The starting design is a 77-residue minibinder that rests its third and fourth helices, and the loop between them, against single-stranded DNA-binding protein from Bacteroides heparinolyticus. All structures and outcomes described here are computed predictions, with no experiment behind them.

Target sequence: MLQFQIIGNLGSDAELKEGENKKSYISFSVAHTEHSGLNNAEKTIWVSVWWYGGTEKMLEYLKKGTKVFVSGRAKVTAYLDKDKAAQPGITVFAFVVELCGKKVGISDPEK

Starting binder: MSLLEEVRRIYRSFRRRGVSARGVRRALRRLRRYPVSDIIRLHFRALERMANNPENEYFPTNVLMVLQQLIQLAREQ

Helix 3 lies along the target strand carrying Phe95, Val96 and Glu98. The loop follows the target from Leu99 to Lys102, and helix 4 reaches across to its Trp51, Met58 and Tyr61. Each round mutates the binder and compares the result with the baseline, the best design so far.

The binder's Arg49, in helix 3, lies against the target's Phe69 and forms a salt bridge with Glu98. Can Arg49→Leu be ordered without worrying about losing binding?

No, predicted binding drops sharply, and the variant finds no reliable placement on the target. Leucine cannot pair with a carboxylate, so the likely cost is leaving Glu98 without its positive partner.

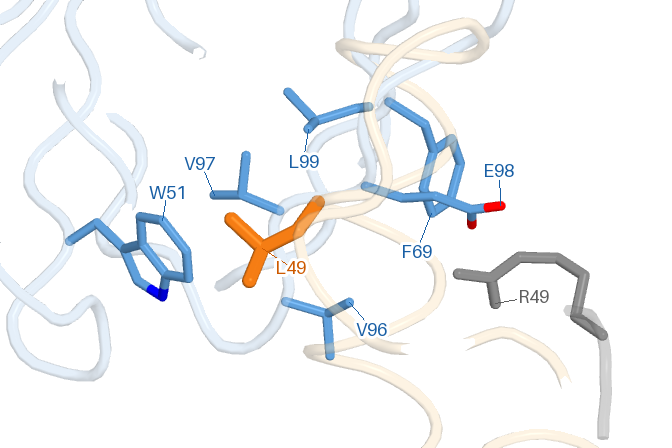
Arg49→Leu overlaid on the earlier pose near target Phe69 and Glu98, with the old side chain gray, the new one orange and target residues blue. Only one of the repeated predictions is pictured each time, with dashes for its possible hydrogen bonds; the discussion ignores those that don't recur across predictions.

Leu42, also in helix 3, packs against the target's Phe95. Can the Leu42→Ala variant out-bind the baseline?

No, it is predicted to fall short. Alanine only grazes Phe95 and Val96, which suggests that a methyl group is too small to cover this hydrophobic patch.

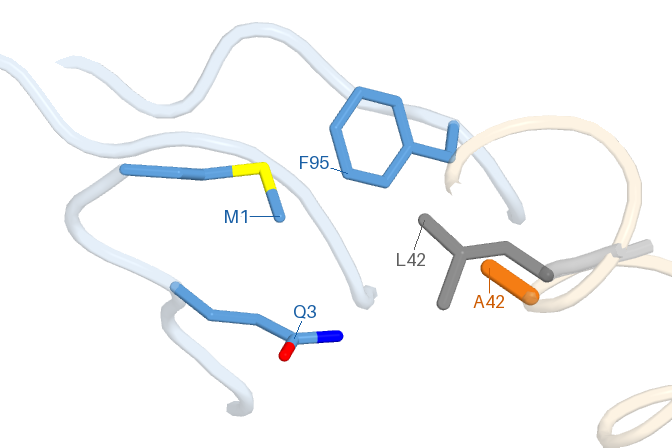
Leu42→Ala beside target Met1, Gln3 and Phe95.

Asn62, in helix 4, sits against the target's Glu98 and Leu99 and hydrogen-bonds to the Leu99 backbone. Does Asn62→Asp hurt binding?

Yes, it hurts predicted binding badly, and no convincing complex emerges. Aspartate keeps the shape but loses the amide's hydrogen-bond donor and puts a negative charge beside Glu98. Either could be responsible.

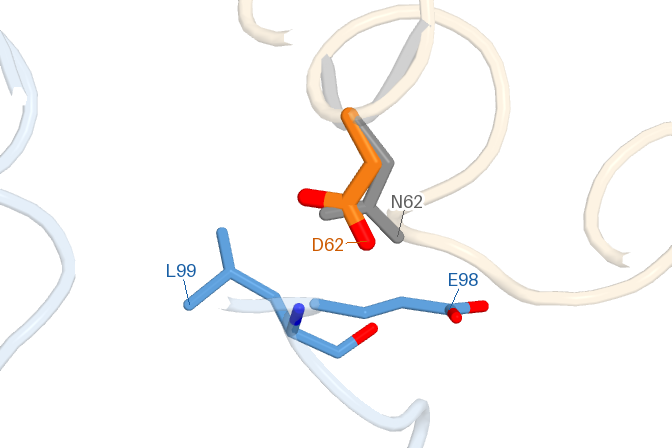
Asn62→Asp overlaid on the earlier pose beside target Glu98 and Leu99.

Met65, in helix 4, touches the target's Trp51, Gly54, Thr55 and Met58. Does Met65→Thr compromise recognition of the target?

No, predicted recognition improves, and this variant becomes the baseline. Threonine keeps only the contacts with Trp51 and Met58. A compact, branched side chain may seat the helix more comfortably than a long, flexible one, even while touching less.

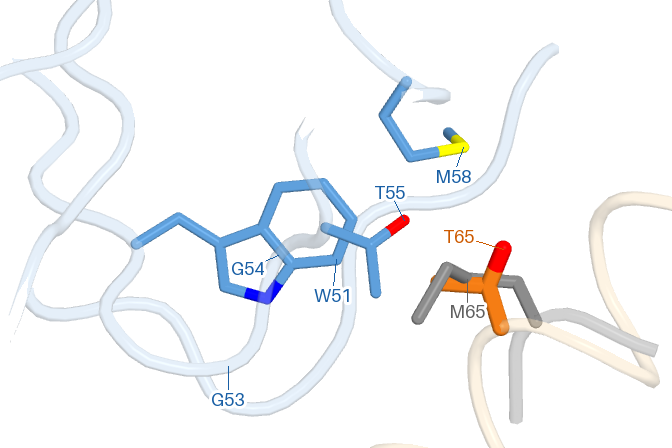
Met65→Thr among target Trp51, Gly54, Thr55 and Met58.

The binder's Thr61, in helix 4, rests on the target's Tyr61. How does predicted affinity change with Thr61→Leu?

It holds steady, so the baseline stays. Leucine reaches the target's Met58 as well as Tyr61, but the binder's Thr65 loses its own contact with Met58. The gain and loss may cancel.

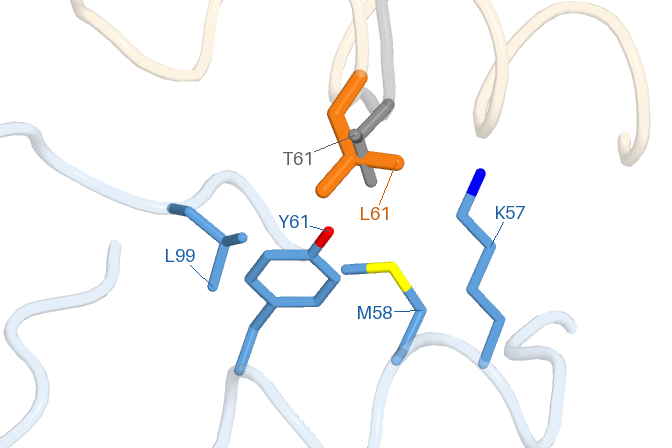
Thr61→Leu near target Met58 and Tyr61.

In the current baseline, Arg49 only brushes the target's Phe69, and Glu76, near the end of helix 4, makes no lasting contact. Is Arg49→Lys + Glu76→Gly safe to order?

Yes, predicted binding holds about level, and the baseline is unchanged. Lys49 lies against Phe69 and pairs with Glu98, while Gly76 stays off the target. Unlike leucine, lysine preserves the positive charge, which probably explains the tolerance.

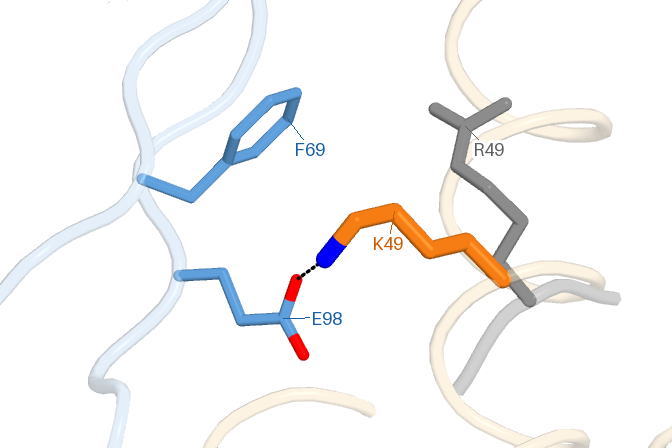
Arg49→Lys with target Phe69 and Glu98.

Arg15, in helix 1, has no steady contact with the target. Can Arg15→Trp out-bind the baseline?

No, the prediction is a tie, and the mutation is not kept. Tryptophan makes no steady contact either, so its large ring presumably has nothing to contribute from here.

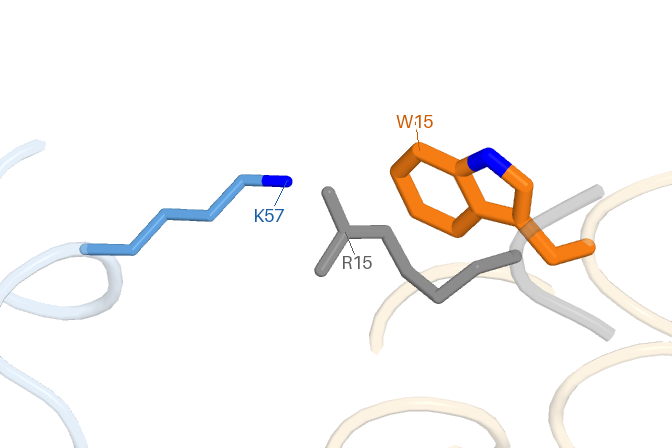
Arg15→Trp, with target Lys57 drawn.

Asn62 still lies against the target's Glu98 and Leu99, bonded to the latter's backbone. Does Asn62→Ile hurt binding?

Yes, predicted binding suffers greatly, and the model cannot place the binder with confidence. Isoleucine has no polar group to offer the backbone, and its branched shape may fit the site poorly.

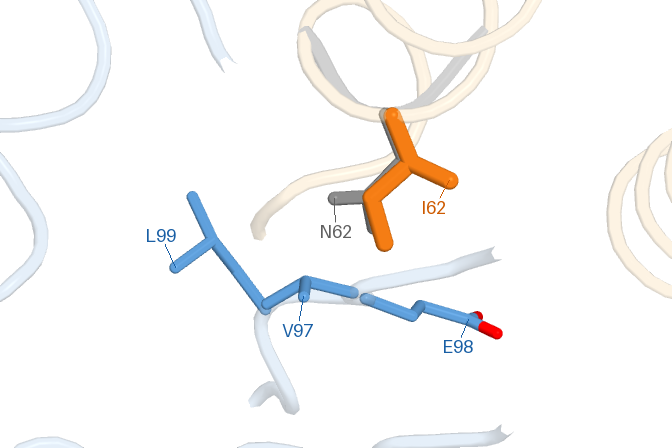
Asn62→Ile overlaid on the earlier pose beside target Val97, Glu98 and Leu99.

Does Asn62→Trp, which replaces that same backbone-bonding amide with an indole ring, compromise recognition?

Yes, predicted recognition is severely compromised, again with no dependable pose. Tryptophan can donate a hydrogen bond, but it is probably too bulky to do so this close to the target strand.

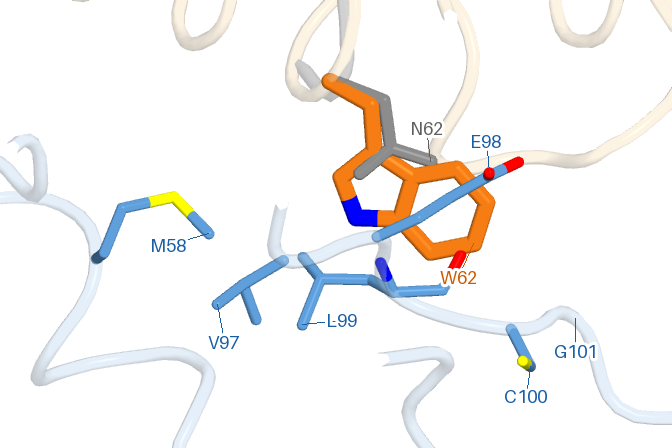
Asn62→Trp overlaid on the earlier pose near target Met58, Glu98 and Leu99.

Leu42 contacts the target's Phe95, while Gln69, in helix 4, touches Trp51 and Gly53 and hydrogen-bonds to the Phe95 backbone. What happens to predicted affinity with Leu42→Met + Gln69→Val?

It falls steeply. Met42 keeps Phe95 and adds the target's Met1 and Gln3, and the binder's Glu57 settles against Gly101. Val69, however, retains only Gly53. Losing the backbone bond and the Trp51 contact is a plausible cause, though neither mutation is tested alone.

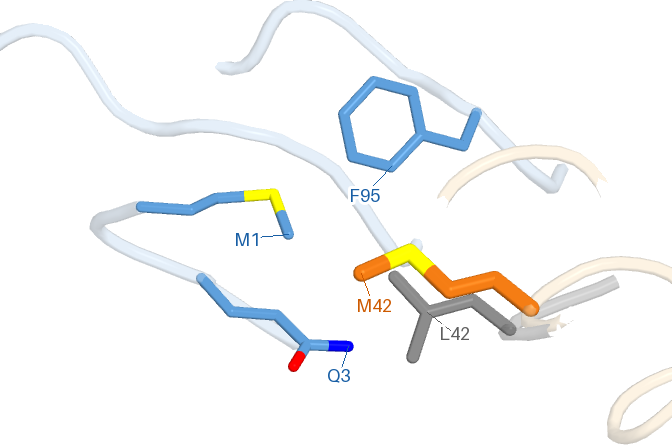
Leu42→Met beside target Met1, Gln3 and Phe95.

The binder's Glu57, in the loop, skims the target's Gly101 and Lys102, and Asn62 holds the Leu99 backbone. Can Glu57→Val + Asn62→His be ordered without fear of losing binding?

No, binding is expected to drop heavily, and no trustworthy pose appears. The earlier substitutions make position 62 the suspect, but this round cannot separate the two mutations.

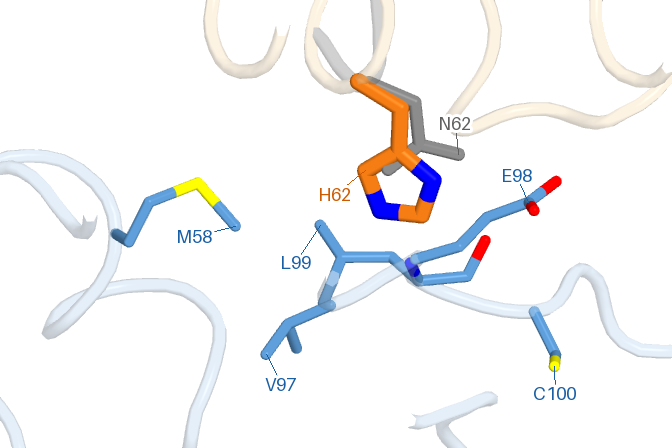
Asn62→His overlaid on the earlier pose near target Glu98 and Leu99.

Leu42 remains packed against the target's Phe95. Can Leu42→Ile out-bind the baseline?

Yes, it is predicted to, and it becomes the new baseline alongside Thr65. Isoleucine contacts the same Phe95, so the contacts do not explain the gain. Its different branching may fit the ring more snugly while preserving the bulk that alanine lacks.

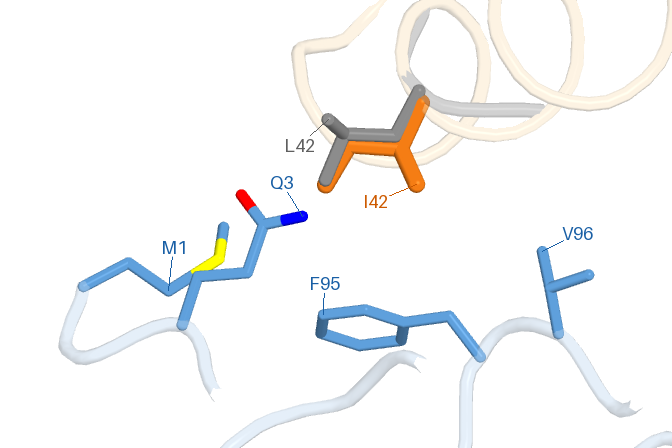
Leu42→Ile near target Phe95 and Val96.

Ala46, in helix 3, touches the target's Val96, and the binder's Thr61 touches Tyr61. Does Ala46→Gly + Thr61→Leu hurt binding?

No, it helps in the prediction, and both mutations enter the baseline. Gly46 makes only slight contact with Val96, while Leu61 spreads across the target's Lys57, Met58 and Tyr61. Removing a methyl group may let the helices settle as leucine covers more nonpolar surface. Neither mutation can take sole credit, since Thr61→Leu alone tied on an earlier baseline and Ala46→Gly is not tried separately.

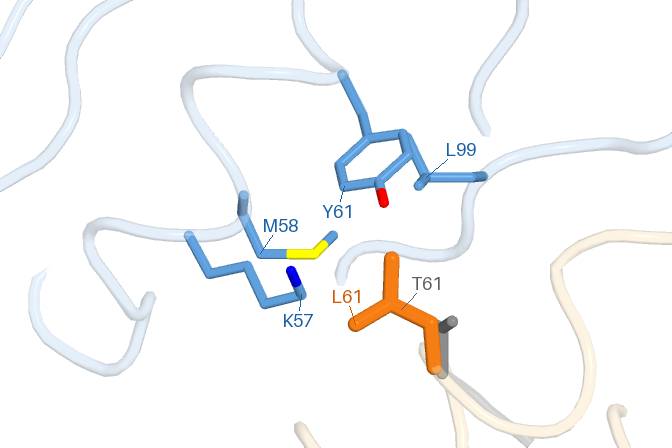
Thr61→Leu against target Lys57, Met58 and Tyr61.

Asn62 keeps its contacts with the target's Glu98 and Leu99 in this baseline. Does Asn62→His on its own compromise recognition?

Yes, predicted recognition is far poorer, even though histidine preserves both contacts and the backbone bond. Elsewhere the binder's His43 loses Val96, Asn56 loses its bond to the Gly101 backbone, and Tyr58 loses Cys100, while Glu76 gains a salt bridge to the target's Lys23. The larger ring may nudge the binder out of position, so a hydrogen bond alone seems insufficient here.

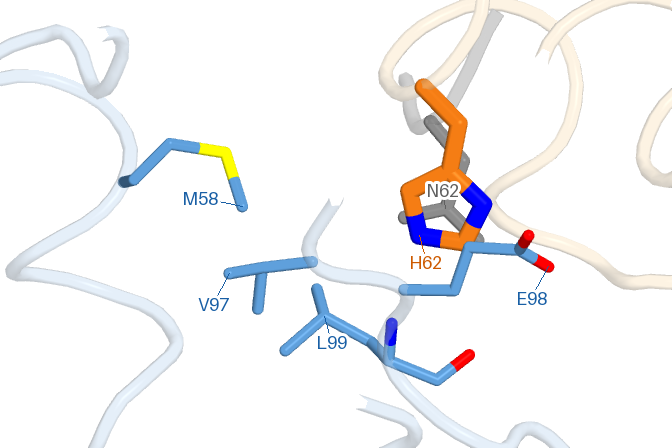
Asn62→His beside target Val97, Glu98 and Leu99.

Arg49 now lies against the target's Phe69 and pairs with Glu98, as it did at the start. How does Arg49→Lys alone affect predicted affinity?

It stays about the same, and arginine is retained. Lysine reproduces both interactions, and the binder's Glu57 gains a bond to the Lys102 backbone. The site appears to accept either long, positively charged side chain.

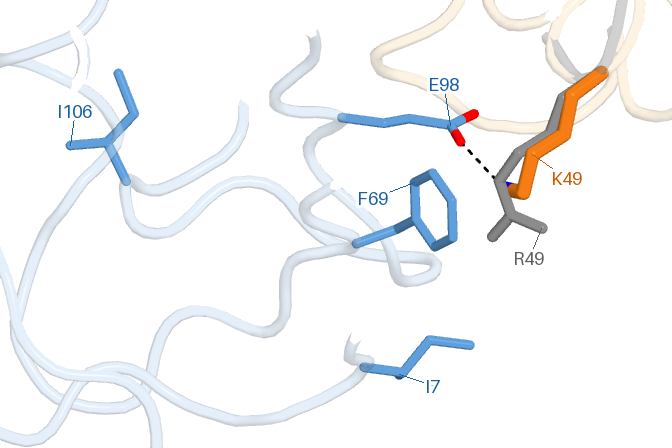
Arg49→Lys near target Ile7, Phe69 and Glu98.

Thr65 packs against the target's Trp51 and Met58. Can Thr65→Ile be ordered without risking binding?

Yes, binding is expected to hold steady, though the baseline keeps threonine. Isoleucine touches the same pair. The binder's Glu57 gains contact with Gly101, while Asn56 loses its Gly101 bond, Tyr58 loses Cys100 and Leu61 loses Lys57. Both side chains branch close to the backbone, suggesting that shape matters more here than the hydroxyl group.

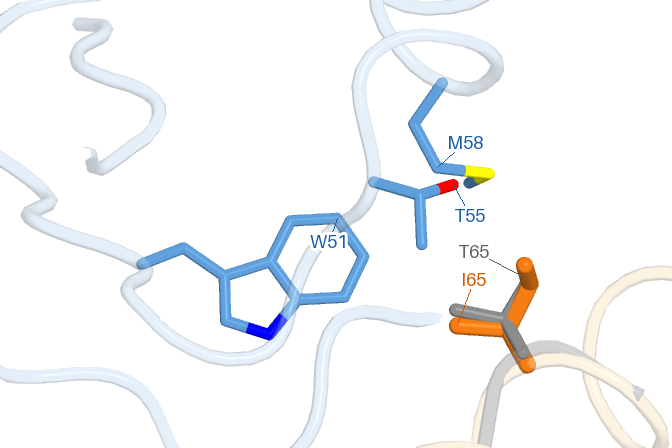
Thr65→Ile among target Trp51, Thr55 and Met58.

Can Asn62→Thr, which swaps the amide bonded to the target's Leu99 backbone for a hydroxyl, out-bind the baseline?

No, it falls far short in the prediction and has no well-defined pose. Threonine is polar but may be too short to reach the backbone. Together, the substitutions suggest that this site needs asparagine's particular combination of length, slimness and neutral polarity.

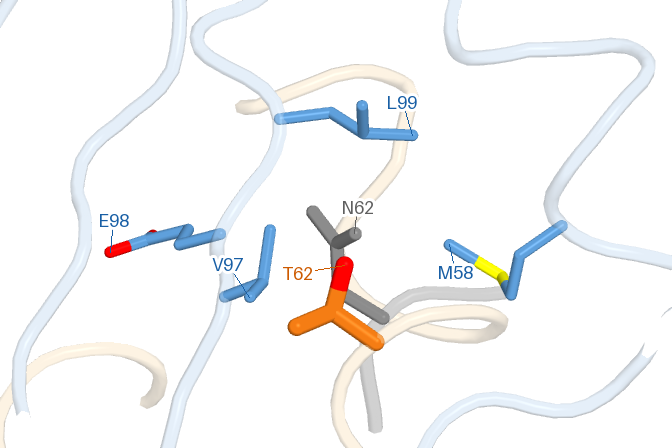
Asn62→Thr overlaid on the earlier pose beside target Glu98 and Leu99.

Glu55, in the binder's loop, rests against the target's Lys103 and Val104. Does Glu55→Gln hurt binding?

No, predicted binding is essentially unchanged, and the baseline stands. Glutamine makes no steady contact, and the binder also loses the Asn56 bond to Gly101 and the Tyr58 contact with Cys100. These interactions at the edge of the site apparently contribute little.

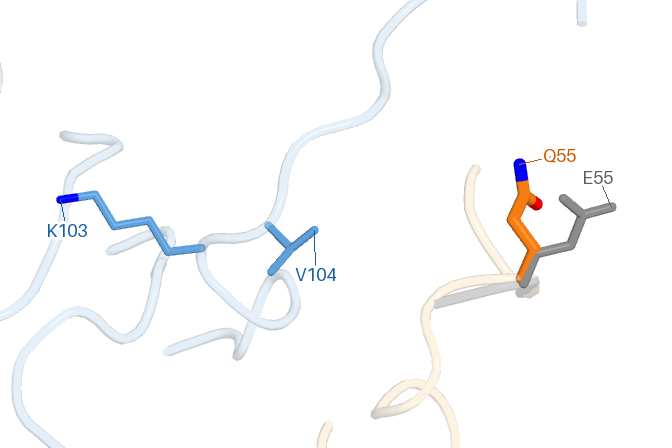
Glu55→Gln near target Lys103 and Val104.

The best design overall carries Leu42→Ile + Ala46→Gly + Thr61→Leu + Met65→Thr. It is predicted to bind far better than the starting design, with a confidently modelled interface.

Final binder: MSLLEEVRRIYRSFRRRGVSARGVRRALRRLRRYPVSDIIRIHFRGLERMANNPENEYFPLNVLTVLQQLIQLAREQ

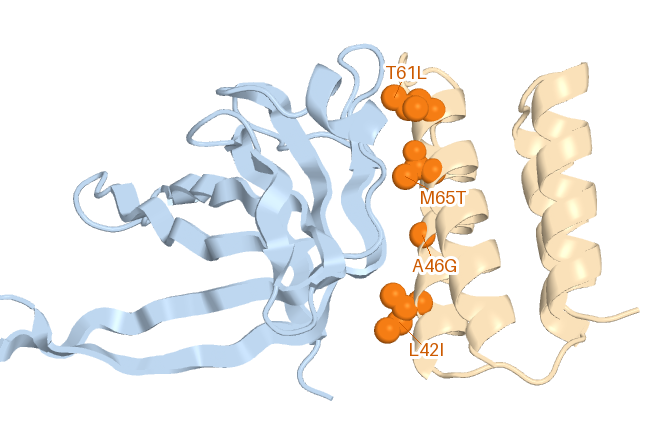
The final complex, with the target pale blue, the binder pale orange and the side chains that differ from the start shown as orange spheres.

The predictions favor a binder that grips the exposed backbone of the target's strand and covers the hydrophobic patches beside it. Binder position 62 is the most demanding, calling for asparagine against Leu99. Position 49 needs a long positive side chain, arginine or lysine, by Phe69 and Glu98. His43 and Gln69 bond to the Phe95 backbone, and Asn56 and Tyr58 hold the stretch from Leu99 to Gly101, though none of these four is tested alone.

For packing, the predictions favor isoleucine at binder position 42 over the target's Phe95, threonine or isoleucine at 65 against Trp51 and Met58, and leucine at 61 together with glycine at 46. They argue against replacing Asn62, putting an uncharged hydrophobic residue at 49, shrinking 42 to alanine, or combining Met42 with Val69. The changes tried at positions 15, 55 and 76, away from the heart of the interface, make little predicted difference.